Interviewer: The target is a HIT family hydrolase from Parvibaculaceae, possibly just one domain of it: MTWVFWQLAEWRLPQIKAESIAKPSPFETMAEDVWVAQTANAFAIEVVKEKLAPVHLLVISKERYATILDVPPEVRGEMINFAVDLARTYGVADSGFRLTTNTNPQGAQTVYHVHIHVIGGRQMGWLG

The starting design is a 63-residue minibinder: SRKLTEEEQMELGKQQMEAFRLFDIYQDKVANGTATYDDLQTLIALDTRLAILHDIMAADANQ

Predicted complex (target, then binder):
């Protein structure tokens, strides 16, 4: 049974990529009043639905880059540094946190506007 | 190592199909300009949920 559902996801995820790229980004319509912090090229929001951990943030590029592969190196560095600074601000730097960004269909990406999860405040498993 | 039962496999499969269906609905709300911030948070939740379900299904299917 999981073979069938796994194959369905592998078929659907490339279609989601094409559809997402062709449509407006959900992150482009976010008003600045929901941003908890920002840098020159990125902003952060709190995840409030189906949180993976007590601390769960998204670091999102202000300009739409579909994947991390498309992000200029200096902006990539800025986003990682920003994510690390947020982990400090939210009190999970010493206890531990995870940074996650999904890339392309086999990486299970669904929203094609680059974003980095900052996840901490509990014991993480091997993958999540 | 824990293998999923048939009942667990069917339940997770149903959750995956529902998550794909809902993802399409919320993506359409973004595309037509009617999505609220609560809708965007739901889309983010679905993004995460689909990744987790796919990982669980892939791991079990490849045991």

How does it sit?

Designer: All structures and outcomes here come from computation, not experiment. Binder helix 1 runs along the target's N-terminal helix, from Met1 toward Lys23. Helix 2 crosses the target's Pro26 and Phe27, its Glu46 to Glu50 stretch and the region around Thr110, then ends beside its Trp3 and Trp6.

Interviewer: The first trial mutates the binder with F23W, D38E and L40Q. True or false: variant and starting design are predicted to bind about equally?

Designer: True. Trp23 trades target Val111 for Glu19 and Ser20, and Glu38 keeps the salt bridge to target Lys49. Gln40 packs as leucine does and adds hydrogen bonds to target Thr29 and the Pro26 backbone. With no net gain, the start remains the parent sequence.

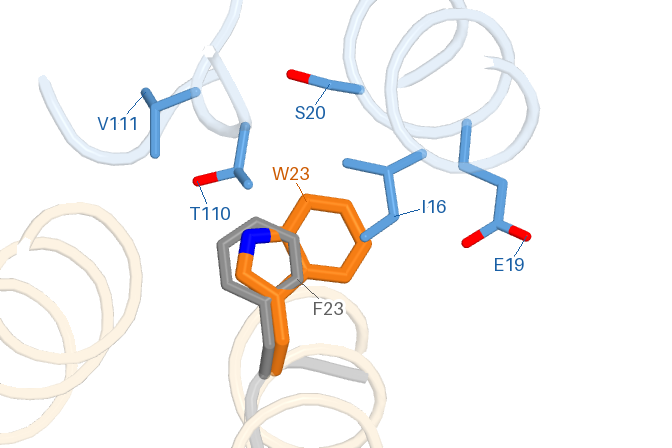
F23W near target Ile16, Glu19, Ser20, Thr110 and Val111, with the old side chain gray, the new one orange and target residues blue. Here and below, any dashes link polar atoms that lie close in one sampled model; the text goes by what most predictions agree on, which may be fewer bonds.

Interviewer: Is predicted binding better after Q41I, R49K and D55Y?

Designer: No, far worse. Binder Gln41 hydrogen-bonds to the backbone of target Glu46 and Val48, which isoleucine's side chain cannot do. Lys49 on the binder loses arginine's salt bridge to target Glu50, while Tyr55 gains packing on target Leu127. The lost polar contacts are plausible causes.

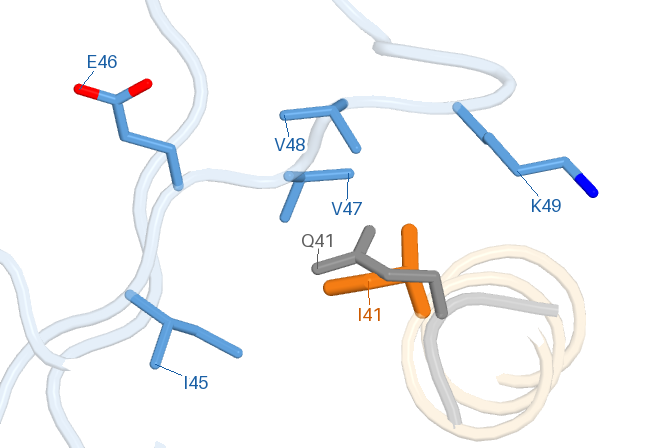
Q41I beside target residues Ile45 through Lys49.

Interviewer: Assess whether K14M, F23L and N32D damage modelled binding.

Designer: They don't; it is stable. Binder positions 14 and 32 have little or no target contact either way. Leu23 loses target Val111 but keeps Ile16 and Thr110, so a ring seems optional there.

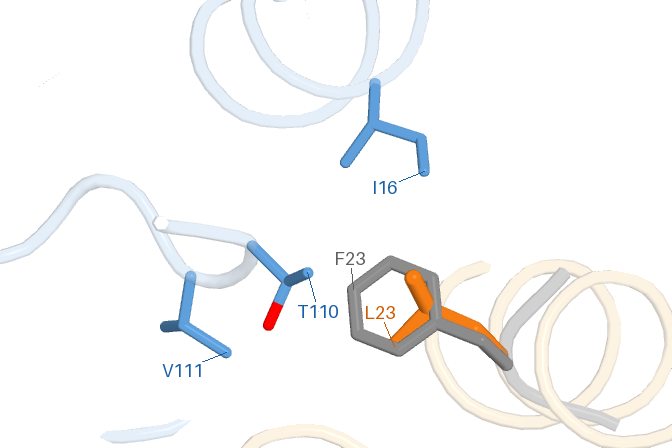
F23L with target Ile16, Thr110 and Val111.

Interviewer: Which way does predicted affinity move with M17L, F23L and D24S?

Designer: It stays about put. Leu17 gives up methionine's packing on target Phe5, and Leu23 behaves as before. Ser24 replaces a salt bridge to target Arg12 with a hydrogen bond, but also removes a negative charge near target Glu19, which may compensate.

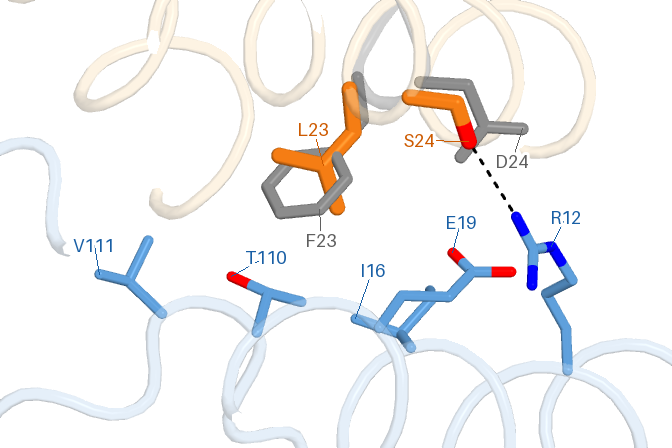
F23L and D24S with target Arg12, Ile16, Glu19, Thr110 and Val111.

Interviewer: Would F20L, I44F and A58H be worth keeping?

Designer: No, predicted binding declines. Leu20 no longer reaches target Ile16, while His58 adds a hydrogen bond to target Glu10. Phe44 keeps target Phe27 and Leu58 but trades Val47 for Pro26, Met30 and Ile45. Its ring may be too bulky, though the contacts don't identify a culprit.

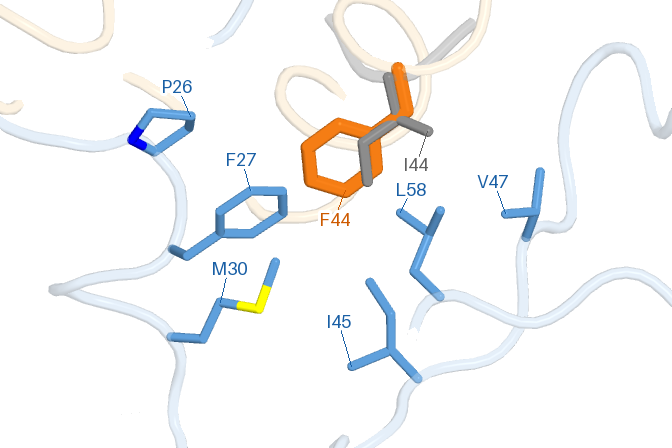
I44F among target Pro26, Phe27, Met30, Ile45, Val47 and Leu58.

Interviewer: Do Y37F, D38E and A58S help or hurt?

Designer: They hurt predicted binding. Yet Phe37 still packs on target Met30 and Val34, Glu38 still pairs with target Lys49, and Ser58 still touches target Trp6. The contacts don't explain the decline.

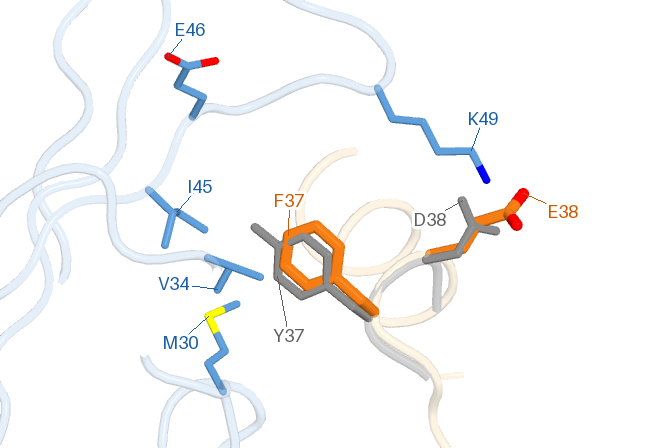
Y37F and D38E with target Met30, Val34, Ile45, Glu46 and Lys49.

Interviewer: The F20L, D28N and M57Q variant should bind about as well as the parent sequence. True or false?

Designer: True, as modelled. Leu20 again loses target Ile16, and Asn28 holds target Lys23 by a hydrogen bond instead of a salt bridge. Gln57 leaves target Thr2 and Phe5 to hydrogen-bond with Trp6. F20L therefore seems tolerable, pointing to I44F or A58H for the earlier decline.

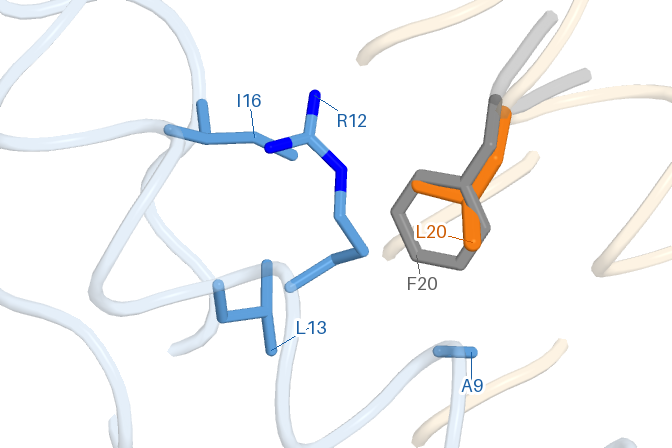
F20L facing target Ala9, Arg12, Leu13 and Ile16.

Interviewer: Is binding expected to be better after L40Q, D47E and A51Q?

Designer: Better, yes, and this becomes the parent sequence. The longer Glu47 keeps aspartate's hydrogen bonds to target Thr110 and His115, adding His117 and the Val111 backbone. Gln51 hydrogen-bonds to target Asn102, which alanine only grazes. Gln40 again bonds to target Pro26 and Thr29. Since L40Q also appears in a neutral trial, the extra polar reach at 47 and 51 is the likelier source.

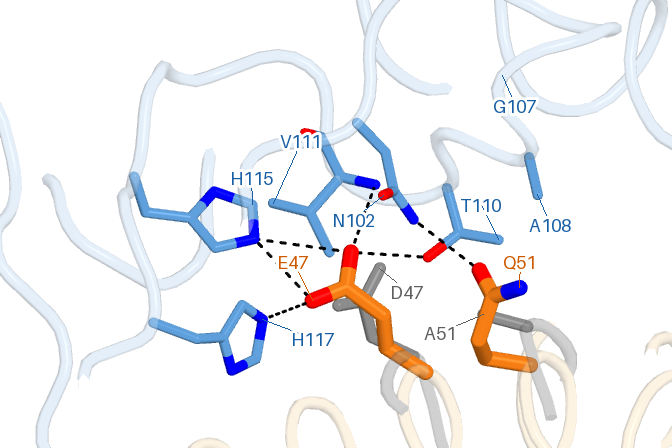
D47E and A51Q with target Asn102, Gly107, Ala108, Thr110, Val111, His115 and His117.

Interviewer: Assess whether Q41D, A45P and A58E damage binding.

Designer: They do, severely, in the prediction. No reliable pose emerges, so the new contacts are unknown. Aspartate may be ill suited to Gln41's backbone bonds with the target. Proline could distort helix 2 where Ala45 rests on target Lys49 and Glu50, and Glu58 puts a charge where alanine meets target Trp6.

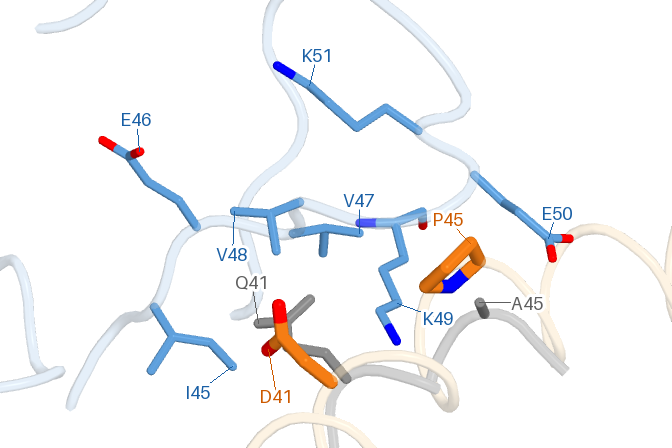
Q41D and A45P laid onto the parent sequence's pose, beside target Ile45 through Lys51.

Interviewer: Where does computed affinity go with E47D, R49K and A61M?

Designer: Downward. Asp47 retains only the hydrogen bond to target Thr110, and binder Lys49 makes no lasting contact with target Glu50. Met61 extends alanine's packing on target Trp3 to Thr2 and Trp6, apparently too little to offset those losses.

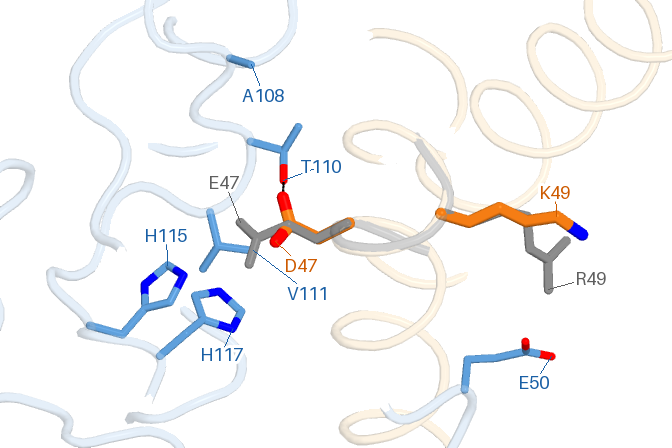
E47D and R49K with target Glu50, Ala108, Thr110, Val111, His115 and His117.

Interviewer: If F20G, D38S and I44A were adopted, would they be worth keeping?

Designer: No, predicted binding falls sharply, and the model cannot place the binder with confidence. The mutations remove Phe20's ring from the target's N-terminal helix, Asp38's charge from beside target Lys49, and Ile44's bulk from target Phe27 and Leu58. Their individual costs can't be separated.

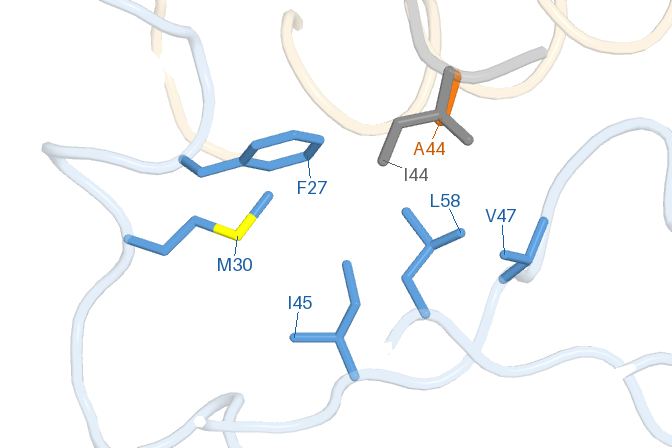
I44A laid onto the parent sequence's pose, among target Phe27, Met30, Ile45, Val47 and Leu58.

Interviewer: Do Y37L, Q41I and A45N help or hurt?

Designer: They hurt predicted binding badly. Leu37 loses target Met30, Ile41 forfeits the backbone hydrogen bonds, and Asn45 only brushes target Glu50. Binder Asp38 also loses its salt bridge to target Lys49, suggesting this whole stretch loosens.

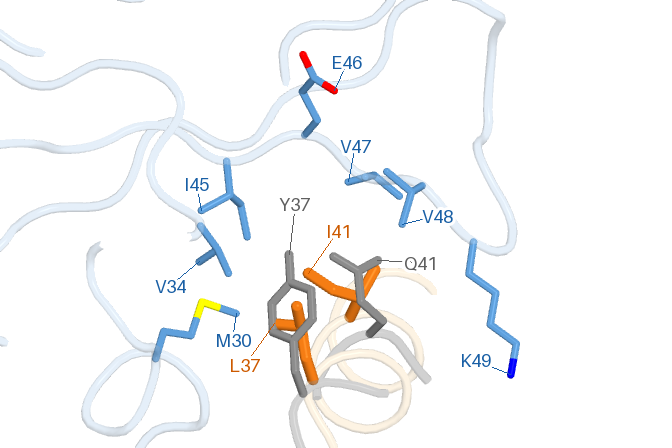
Q41I and Y37L with target Met30, Val34 and Ile45 through Lys49.

Interviewer: True or false: with Q41N, E47Y and Q51L, modelled binding matches the parent sequence?

Designer: False; it is far worse, with no trustworthy pose. Asn41 is shorter than glutamine, Tyr47 replaces the carboxylate facing the target's histidines with a bulky ring, and Leu51's side chain cannot hydrogen-bond to target Asn102. Any of these could contribute.

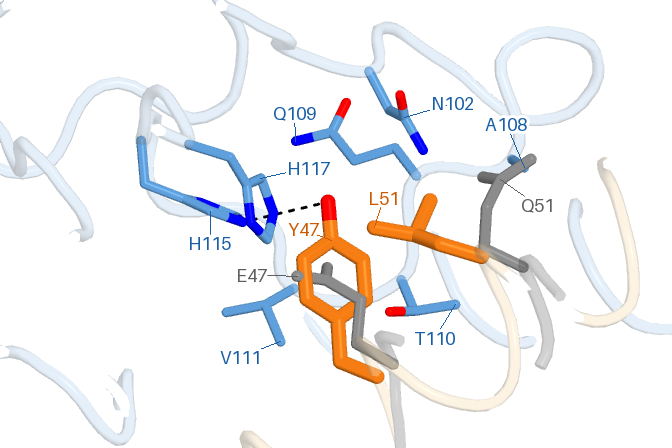
E47Y and Q51L with target Asn102, Ala108, Gln109, Thr110, Val111, His115 and His117.

Interviewer: Is predicted binding better after L4Y, M10I and D24W?

Designer: No, it's worse. Tyr4, in a loop, makes no steady target contact, and Ile10 loses methionine's packing on target Phe5. Trp24 lies on target Gln15, Ile16 and Glu19 but abandons Arg12. The tolerated Ser24 still bonds to that arginine, so a polar partner for it may matter.

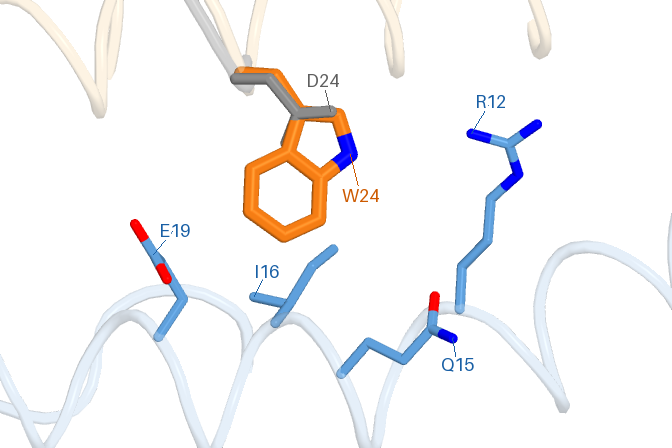
D24W with target Arg12, Gln15, Ile16 and Glu19.

Interviewer: Assess whether Q27H, E47R and N62L damage binding.

Designer: They do; predicted binding suffers greatly. His27 gains packing on target Glu19 and Ser20, and Leu62 loses a faint touch on target Trp6. Arg47 bonds to target His117 but loses the hydrogen bonds to Thr110, Val111 and His115. That site probably prefers an acceptor to a long, positive donor.

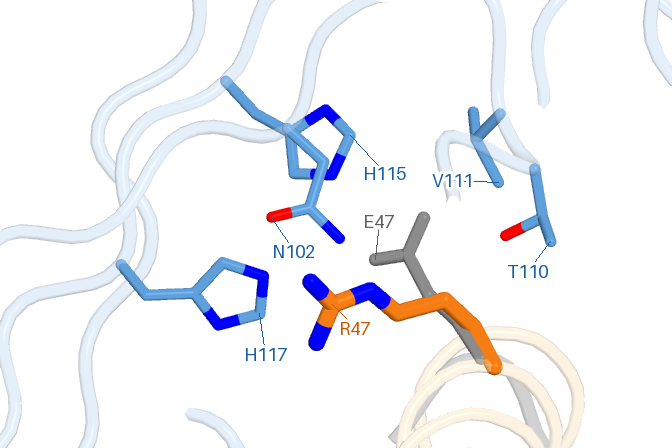
E47R with target Asn102, Thr110, Val111, His115 and His117.

Interviewer: Which direction does predicted affinity take with F23W, H54I and A61M?

Designer: Upward, making this the parent sequence. Trp23 spreads across target Ile16, Glu19, Ser20 and Thr110. Ile54 packs on target Ala9, where histidine leans on Trp6, and Met61 covers target Thr2, Trp3 and Trp6. Better nonpolar packing is a reasonable inference, though no mutation is isolated. Binder Glu47 also trades target His117 for the Thr110 backbone.

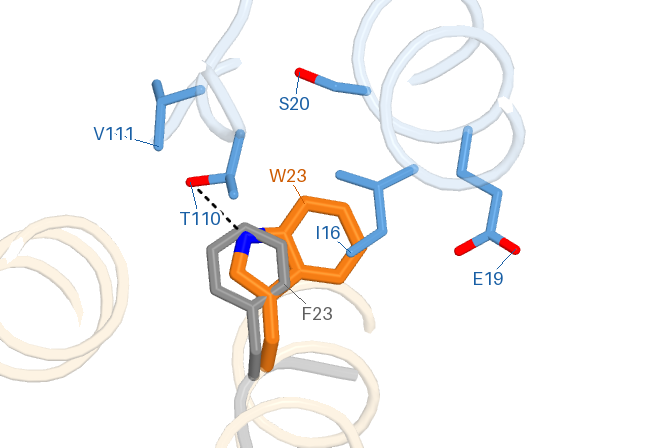
F23W with target Ile16, Glu19, Ser20, Thr110 and Val111.

Interviewer: Would F20Y, D24E and A45R be worth adopting?

Designer: No, modelled binding declines. Tyr20 gains target Leu8 but loses Ala9 and Leu13. Glu24 behaves much like aspartate, pairing with target Arg12. Arg45 brings a positive charge close to target Lys49, so repulsion or the shifted ring may be responsible.

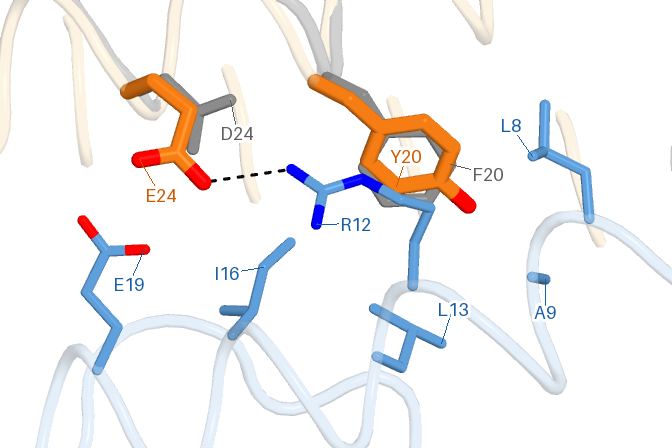
F20Y and D24E with target Leu8, Ala9, Arg12, Leu13, Ile16 and Glu19.

Interviewer: Do D24N, Q41N and L43N help or hurt?

Designer: They hurt greatly, by prediction. Asn24 keeps a hydrogen bond to target Arg12, and Asn43 loses leucine's packing on target Pro26. Asn41 still bonds to the target backbone but packs on Val47 instead of Val48 and Lys49. Backbone bonding alone seems insufficient, so glutamine's length and fit may count too.

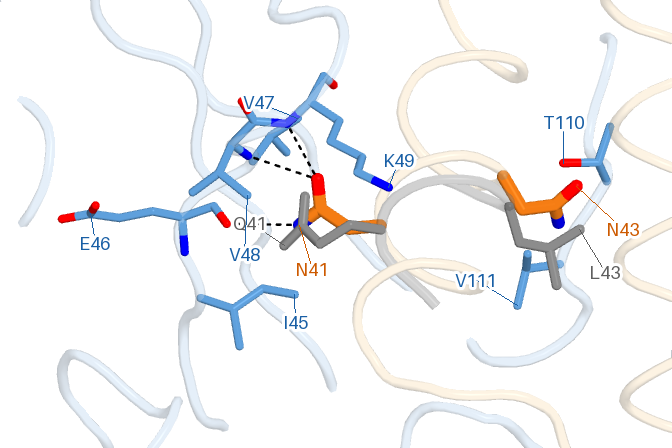
Q41N and L43N with target Ile45 through Lys49, Thr110 and Val111.

Interviewer: Which design is best overall?

Designer: The one carrying F23W, L40Q, D47E, A51Q, H54I and A61M. It is predicted to bind far better than the start, with a confidently modelled interface: SRKLTEEEQMELGKQQMEAFRLWDIYQDKVANGTATYDDQQTLIALETRLQILIDIMAADMNQ

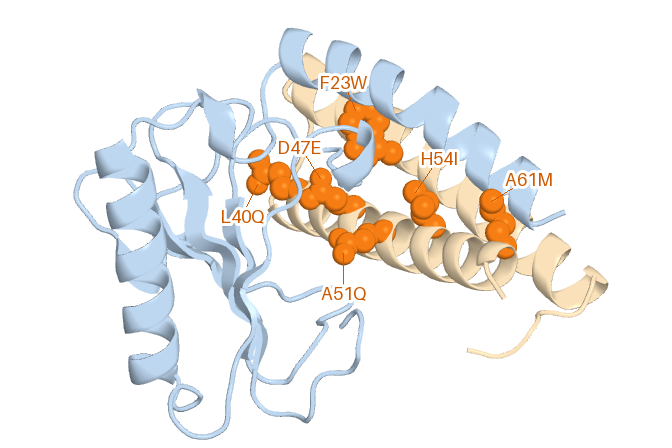
The final complex, with the target pale blue, the binder pale orange and side chains differing from the start as orange spheres.

Interviewer: So what does this target want from a binder?

Designer: The predictions favor precise polar contacts along binder helix 2. These are Gln41 against the backbone of target Glu46 and Val48, Glu47 at target Thr110, Val111 and His115, Gln51 at target Asn102, and Arg49 opposite target Glu50. Every variant replacing Gln41 fares far worse, although always alongside other mutations.

They also favor nonpolar support, with Ile44 on target Phe27 and Leu58, Leu43 on target Pro26, a small Ala45, and Phe20, Ile54 and Met61 along the target's N-terminal helix. Binder position 23 accepts several large hydrophobic residues, and 24 seems to suit a polar partner for target Arg12. The changes to avoid, judging from these combined mutations, are replacing Gln41, putting arginine or tyrosine at 47, swapping Ala45 for proline or a larger residue, and stripping the bulk from 20 and 44.